Engineer: The target is a macro domain-containing protein from Bacillota.

Target sequence: MSFEIIRNDITKMRVDAIVNAANTALQMGGGVCGAIFKAAGADKLQKACNELGPIKTGEAVITSGFELPAKYIIHTAGPVYKDGKHNEVELLRACYINSLAFAQETGCESIAFPLISSGIYGYPKAEALAIATASITSFLSNSDMHVYLVVFDQAAVTVS

Starting binder: MSLYDEVKSMDEKARRRAKKKLLKALKKLRKNPTLKELARFALIIIAAPDLGDKKSRKLNKKVVKEYRKLRRRHMRRQARRR

Computed backbone of the complex, before any changes:
């Protein structure tokens, strides 16, 4: 088993599955979602997502990776952070649990996560990181999967 | 046989294969709605060729609606396992 927190472009990772920080409508968005759609082939991925969506916050759905190196994309809709009193912790935890369960049941040996809900959804980064870490390490107590948490460009944004 | 007729015939065969595969996958999912079968069904839906006729589109909507219900039920069950 392994858990690594890394800086990388999630769309270029050679893993069995990458996780898309999706919206509930499964529409192409900005940020990590936009990058994934563009790299996978936006028209094809959007057509696939339209067949499967919508999803509710905390839910996950799987598609193929299309033009990505990854075999699968697991789309999960994280909570929009308000004040922490709207079940945000449980919903964010569900995103990790449901995504890891899909990866396990489809035979994935590796998976890469973005920091779900931490961008425009406003989840405080330290709290989001703690929930991701706790959920992933709990899963890894009974799994040999290699899990990457990809922290994208927050250092680049703060430096520039 | 014209080129148009050959292409149309190939499209019809592809449509019949896709429909059969979709219905077979749905039967498996109804019988045992596991995450594995949910994933397999999703991959079949997204790989299926565009079924242009109205009847096939209506069937697809009903099938996807049932898939979404089974997916949601399972996701709630998974969230409770701790």
């Amino acid at each position: 088993m392994s858990f690594e927190i890394i800086r990388n472009d999630i769309t270029k990772m050679r893993v069995d599955a990458i996780v898309n920080a999706a919206n509930t409508a499964l529409q192409m968005g900005g940020g990590v979602c936009g990058a994934i759609f563009k790299a996978a082939g936006a028209d094809k991925l959007q057509k696939a997502c339209n067949e499967l969506g919508p999803i509710k916050t905390g839910e996950a759905v799987i598609t193929s990776g299309f033009e990505l190196p990854a075999k699968y994309i697991i789309h999960t809709a994280g909570p929009v952070y308000k004040d922490g009193k709207h079940n945000e912790v449980e919903l964010l935890r569900a995103c990790y649990i449901n995504s890891l369960a899909f990866a396990q049941e489809t035979g994935c040996e590796s998976i890469a996560f973005p920091l779900i809900s931490s961008g425009i959804y406003g989840y405080p980064k330290a709290e989001a990181l703690a929930i991701a870490t706790a959920s992933i390490t709990s899963f890894l107590s009974n799994s040999d999967m290699h899990v990457y948490l990809v922290v994208f460009d927050q250092a680049a944004v703060t430096v520039s | 046989m014209s080129l148009y007729d050959e292409v149309k015939s190939m499209d019809e065969k592809a449509r019949r294969r896709a429909k059969k595969k979709l219905l077979k996958a749905l039967k498996k999912l109804r019988k045992n709605p596991t995450l594995k079968e949910l994933a397999r069904f999703a991959l079949i839906i997204i790989a299926a060729p565009d079924l242009g006729d109205k009847k096939s589109r209506k069937l697809n909507k009903k099938v996807v609606k049932e898939y979404r219900k089974l997916r949601r039920r399972h996701m709630r069950r998974q969230a409770r396992r701790r």

Analyst: All structures and outcomes here are computed predictions, not measurements.

Engineer: What does A42N, in the binder's second helix, do?

Analyst: The modelled interaction gets stronger. Alanine touches only the target's L52. Asparagine keeps that contact, reaches target I62 and F102, and hydrogen-bonds to the I62 backbone. Neighboring contacts shift too, but the likely benefit is a polar group pairing with the target's strand. This mutant becomes the current lead.

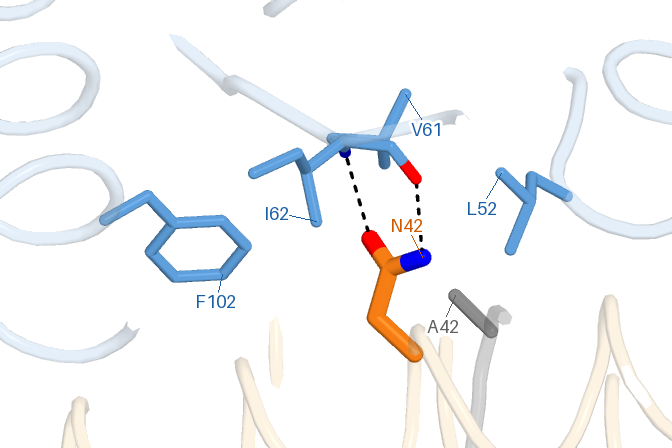
A42N is shown near target L52, V61, I62 and F102, with the old side chain gray, the new one orange and target residues blue. Each close-up shows one of several predicted models, with close polar atoms joined by dashes; the description keeps to bonds found in a majority of the models.

Engineer: And R71Q, in the third helix?

Analyst: Predicted affinity is much lower. The arginine hydrogen-bonds to the backbone of target L52 and P54, lies against V61 and forms a salt bridge with E59. Glutamine is shorter and neutral, so it probably cannot span that network. The mutant has no reliable placement on the target, and R71 stays.

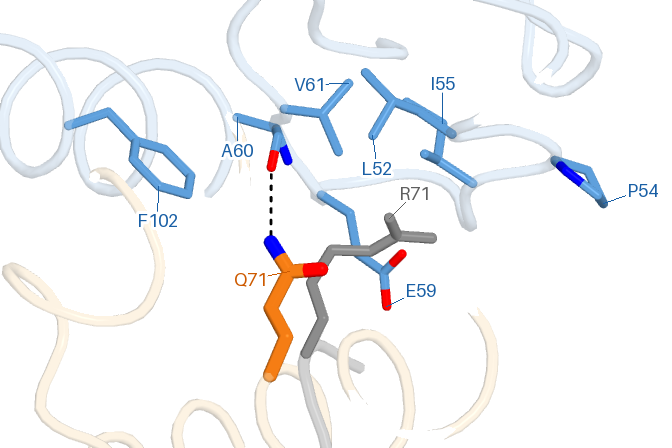
R71Q is shown with target residues including L52, P54, E59 and V61.

Engineer: What about R68Y and M75L together, in that same helix?

Analyst: The pair is predicted to impair binding severely. In the lead, R68 hydrogen-bonds to the target's G53 backbone, while M75 rests against target E59, A60, N98 and F102. A bulky ring or a shorter, branched chain might fit poorly, but the mutant's placement is uncertain and neither swap can be singled out. Both are dropped.

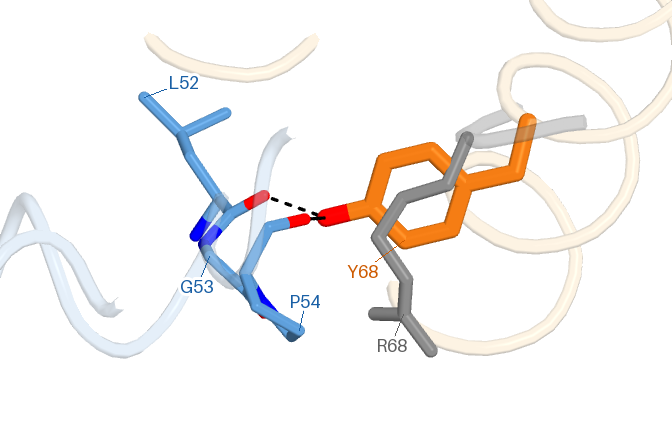
R68Y is shown beside target L52, G53 and P54.

Engineer: How does K36L fare, in the second helix?

Analyst: The modelled interaction gets far weaker, with no dependable arrangement of the complex. The lysine lies against target E105, and leucine may suit that acidic neighbor poorly. No salt bridge is seen, though, so the contact hardly explains so large a loss. K36 stays.

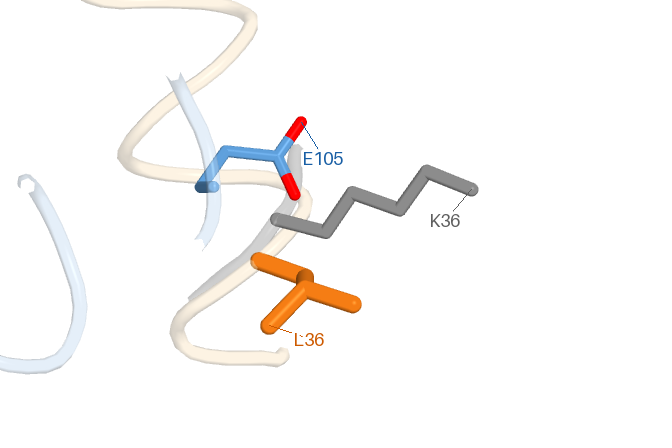
K36L is shown next to target E105.

Engineer: Suppose the swap is R71E.

Analyst: Predicted affinity is again far lower, and the binder's position becomes uncertain. Glutamate cannot donate arginine's hydrogen bonds to the target backbone, and it would bring a negative charge near target E59. Since neutral glutamine also fares badly, losing arginine's reach and charge seems enough without any repulsion. The lead is unchanged.

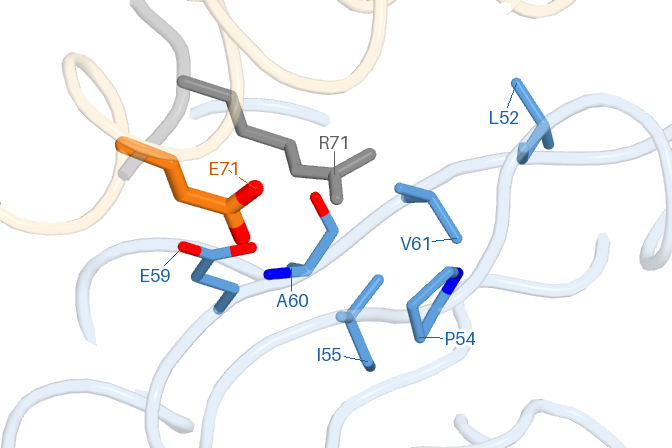
R71E is laid onto the earlier design's pose, near target L52, P54, E59 and V61.

Engineer: What happens with L35M, in the second helix?

Analyst: It is predicted to improve binding. Leucine touches target A101, whereas methionine touches both A101 and F102, although the binder's N42 loses its own contact with F102. The longer, flexible chain probably settles better against this hydrophobic patch. This is now the current lead.

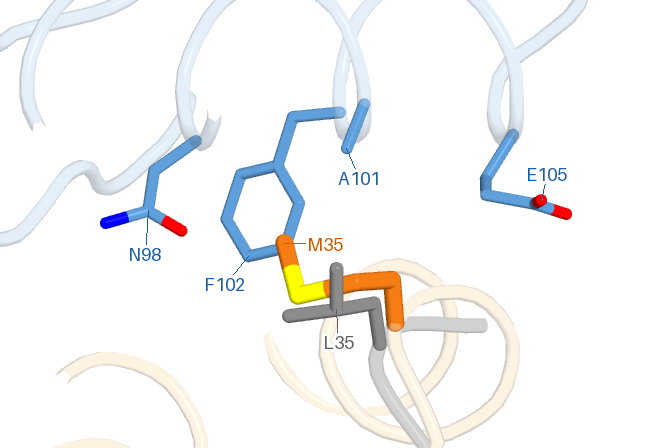
L35M is shown with target N98, A101, F102 and E105.

Engineer: And S2D, in the opening loop, combined with M75F?

Analyst: The modelled interaction gets stronger, and both swaps carry forward. Position 2 makes no lasting contact with the target as either residue. F75 keeps methionine's contacts with target E59 and N98 but gives up A60 and F102, while the binder's Y67 gains target L52. The ring may seat the helix better, but the contacts offer no clear explanation, and neither swap is tested alone.

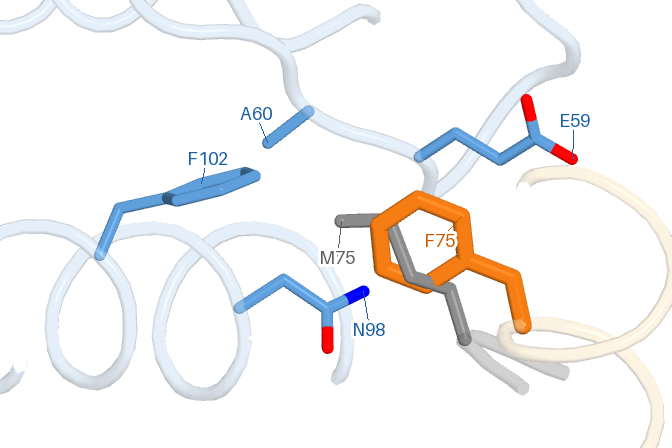
M75F is shown near target E59, A60, N98 and F102.

Engineer: What does Y4F do in the first helix?

Analyst: Predicted affinity is essentially unchanged. Neither ring makes sustained contact with the target, so the hydroxyl seems to matter little to the interface. The lead keeps Y4.

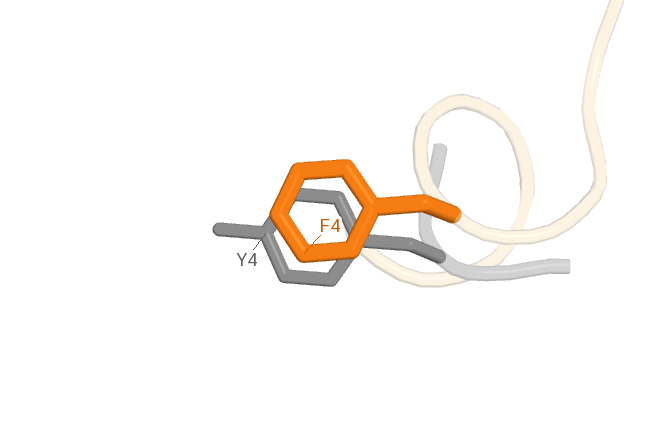
Y4F is shown with no target residue close enough to be drawn.

Engineer: How about L43I in the second helix, along with R68Q?

Analyst: Together they are predicted to impair binding. Isoleucine keeps leucine's contacts with target T63 and Y72. In the current lead, R68 hydrogen-bonds to the backbone of target N50, E51 and G53, and glutamine retains only the G53 bond. That loss is a plausible cause, but the branched isoleucine could contribute too. Neither is kept.

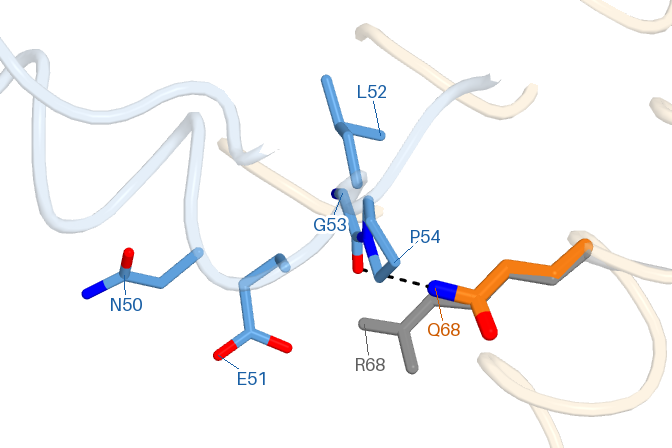
R68Q is shown with target N50, E51, L52, G53 and P54.

Engineer: What comes of F75R?

Analyst: The modelled interaction gets much weaker. Phenylalanine lies against target E59 and N98. Arginine leaves N98, touches target K56 and forms a salt bridge with E59. Even with that bridge, it would crowd positive charge near K56 and the binder's R71 and R72. The site probably prefers nonpolar bulk, and F75 stays.

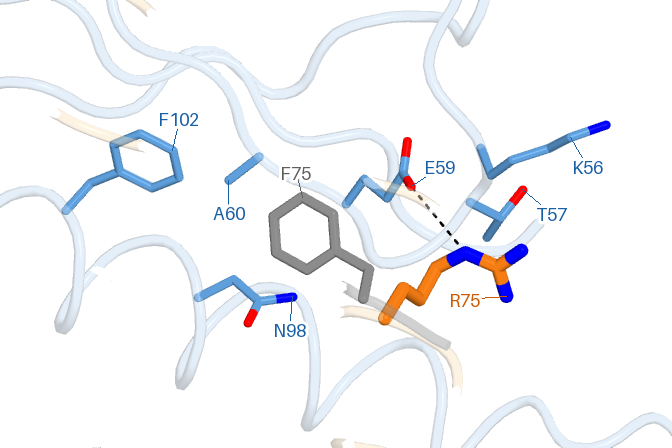
F75R is shown with target residues including K56, E59, N98 and F102.

Engineer: And K28R, in the first helix, paired with N42E?

Analyst: Predicted affinity is higher, making this the current lead. Neither residue at 28 engages the target consistently. E42 keeps asparagine's L52 contact and its hydrogen bond to the target's I62 backbone, and now rests against V61, while the binder's L43 picks up I62. Glutamate's extra length may fit the strand better, though the two swaps cannot be separated.

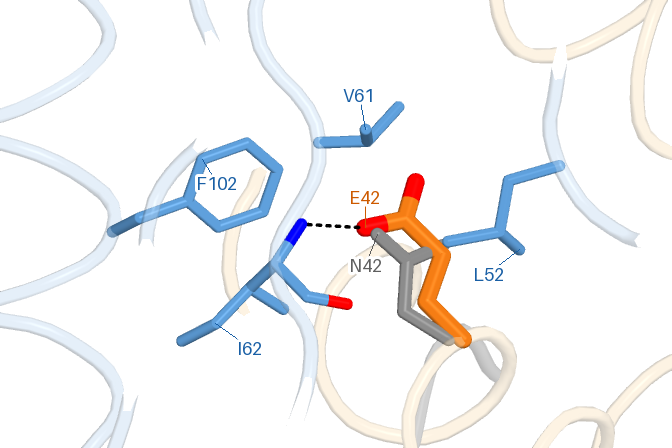
N42E is shown near target L52, V61, I62 and F102.

Engineer: What about I45A with I46M, both in the second helix?

Analyst: They are predicted to impair binding greatly, and the complex has no trustworthy arrangement. I45 only grazes target E51 and L52, while I46 nestles against A48, L52 and T63. Changing the snug I46 looks the likelier cause, but trimming I45 could also matter. Both isoleucines stay.

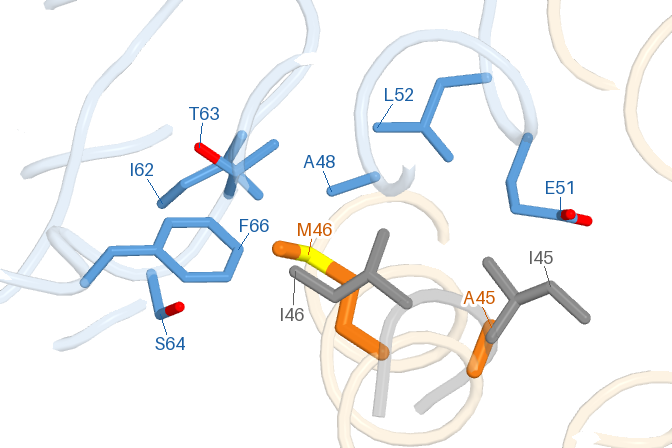
I46M and I45A are laid onto the earlier design's pose, near target A48, E51, L52 and T63.

Engineer: How does R71P do with R82T, at the binder's last residue?

Analyst: The modelled interaction gets far weaker, leaving the binder without a settled position. Proline removes the groups R71 uses to bond with target L52, P54 and E59, and it tends to disrupt helices. R82 touches target A94 and I97, which threonine may not reach. The other R71 mutants suggest that losing R71 is enough, so R82's role remains unclear. Both swaps are dropped.

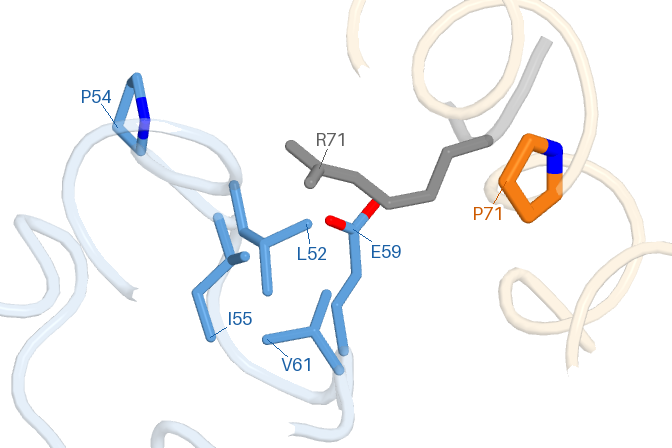
R71P is shown with target L52, P54, I55, E59 and V61.

Engineer: And R68K?

Analyst: Predicted affinity holds about level. In this lead, arginine hydrogen-bonds to the target's G53 backbone. Lysine keeps that bond and also touches L52, so either long, positive side chain appears to serve. The lead retains R68.

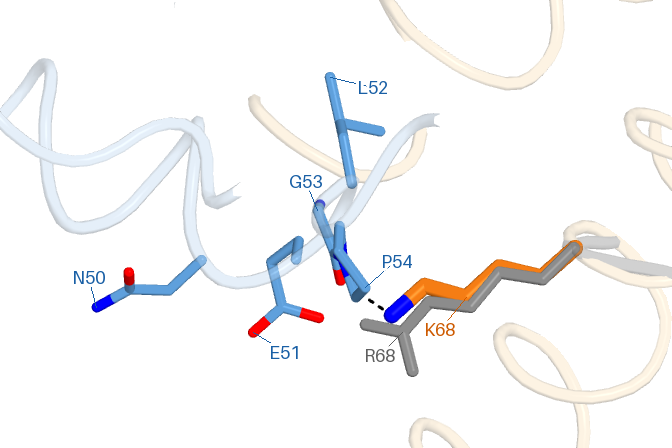
R68K is shown beside target N50, E51, L52, G53 and P54.

Engineer: What does M35G do?

Analyst: It is predicted to impair binding sharply. Methionine now covers target N98, A101 and F102. Glycine has no side chain to cover them and may also loosen the binder's helix. The mutant cannot be placed reliably, so M35 stays.

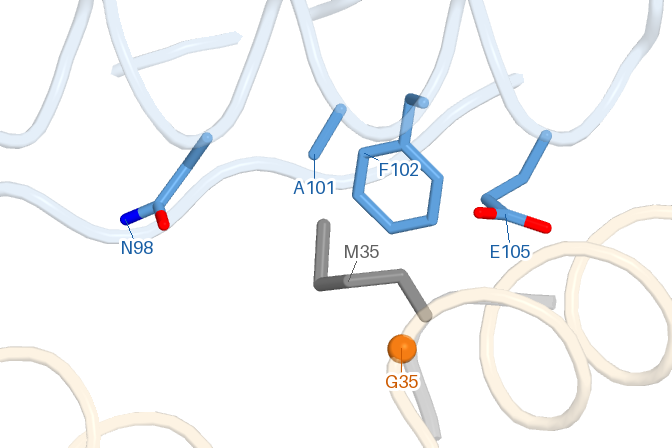
M35G is laid onto the earlier design's pose, near target N98, A101, F102 and E105.

Engineer: Which design is best overall?

Analyst: The current lead, carrying S2D, K28R, L35M, A42E and M75F. Its predicted affinity is much higher than the starting binder's, and its interface is modelled with confidence.

Final binder: MDLYDEVKSMDEKARRRAKKKLLKALKRLRKNPTMKELARFELIIIAAPDLGDKKSRKLNKKVVKEYRKLRRRHFRRQARRR

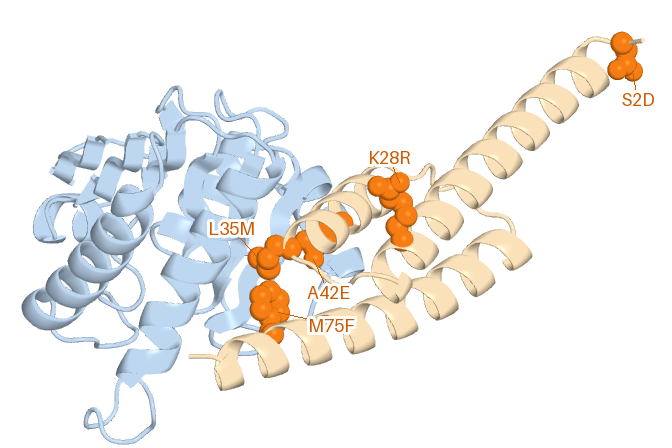
The whole final complex is shown with the target pale blue, the binder pale orange and side chains that differ from the start as orange spheres.

Engineer: What does this target want from a binder?

Analyst: The predictions favor contacts from the second and third helices. On the second, they favor methionine at 35 against target A101 and F102, lysine at 36 beside E105, and glutamate or asparagine at 42 bonding to the I62 backbone. Hydrophobic L43 and I46 cover the surface around target L52 and T63, though neither is tested alone.

On the third, they favor arginine at 71, linking the target's L52 and P54 backbone to E59. Position 68 takes arginine or lysine for the G53 backbone, and 75 suits a large nonpolar residue such as phenylalanine near E59 and N98.

They argue against replacing R71, removing the side chain at 35, or putting leucine at 36 or arginine at 75, even though that arginine adds a salt bridge.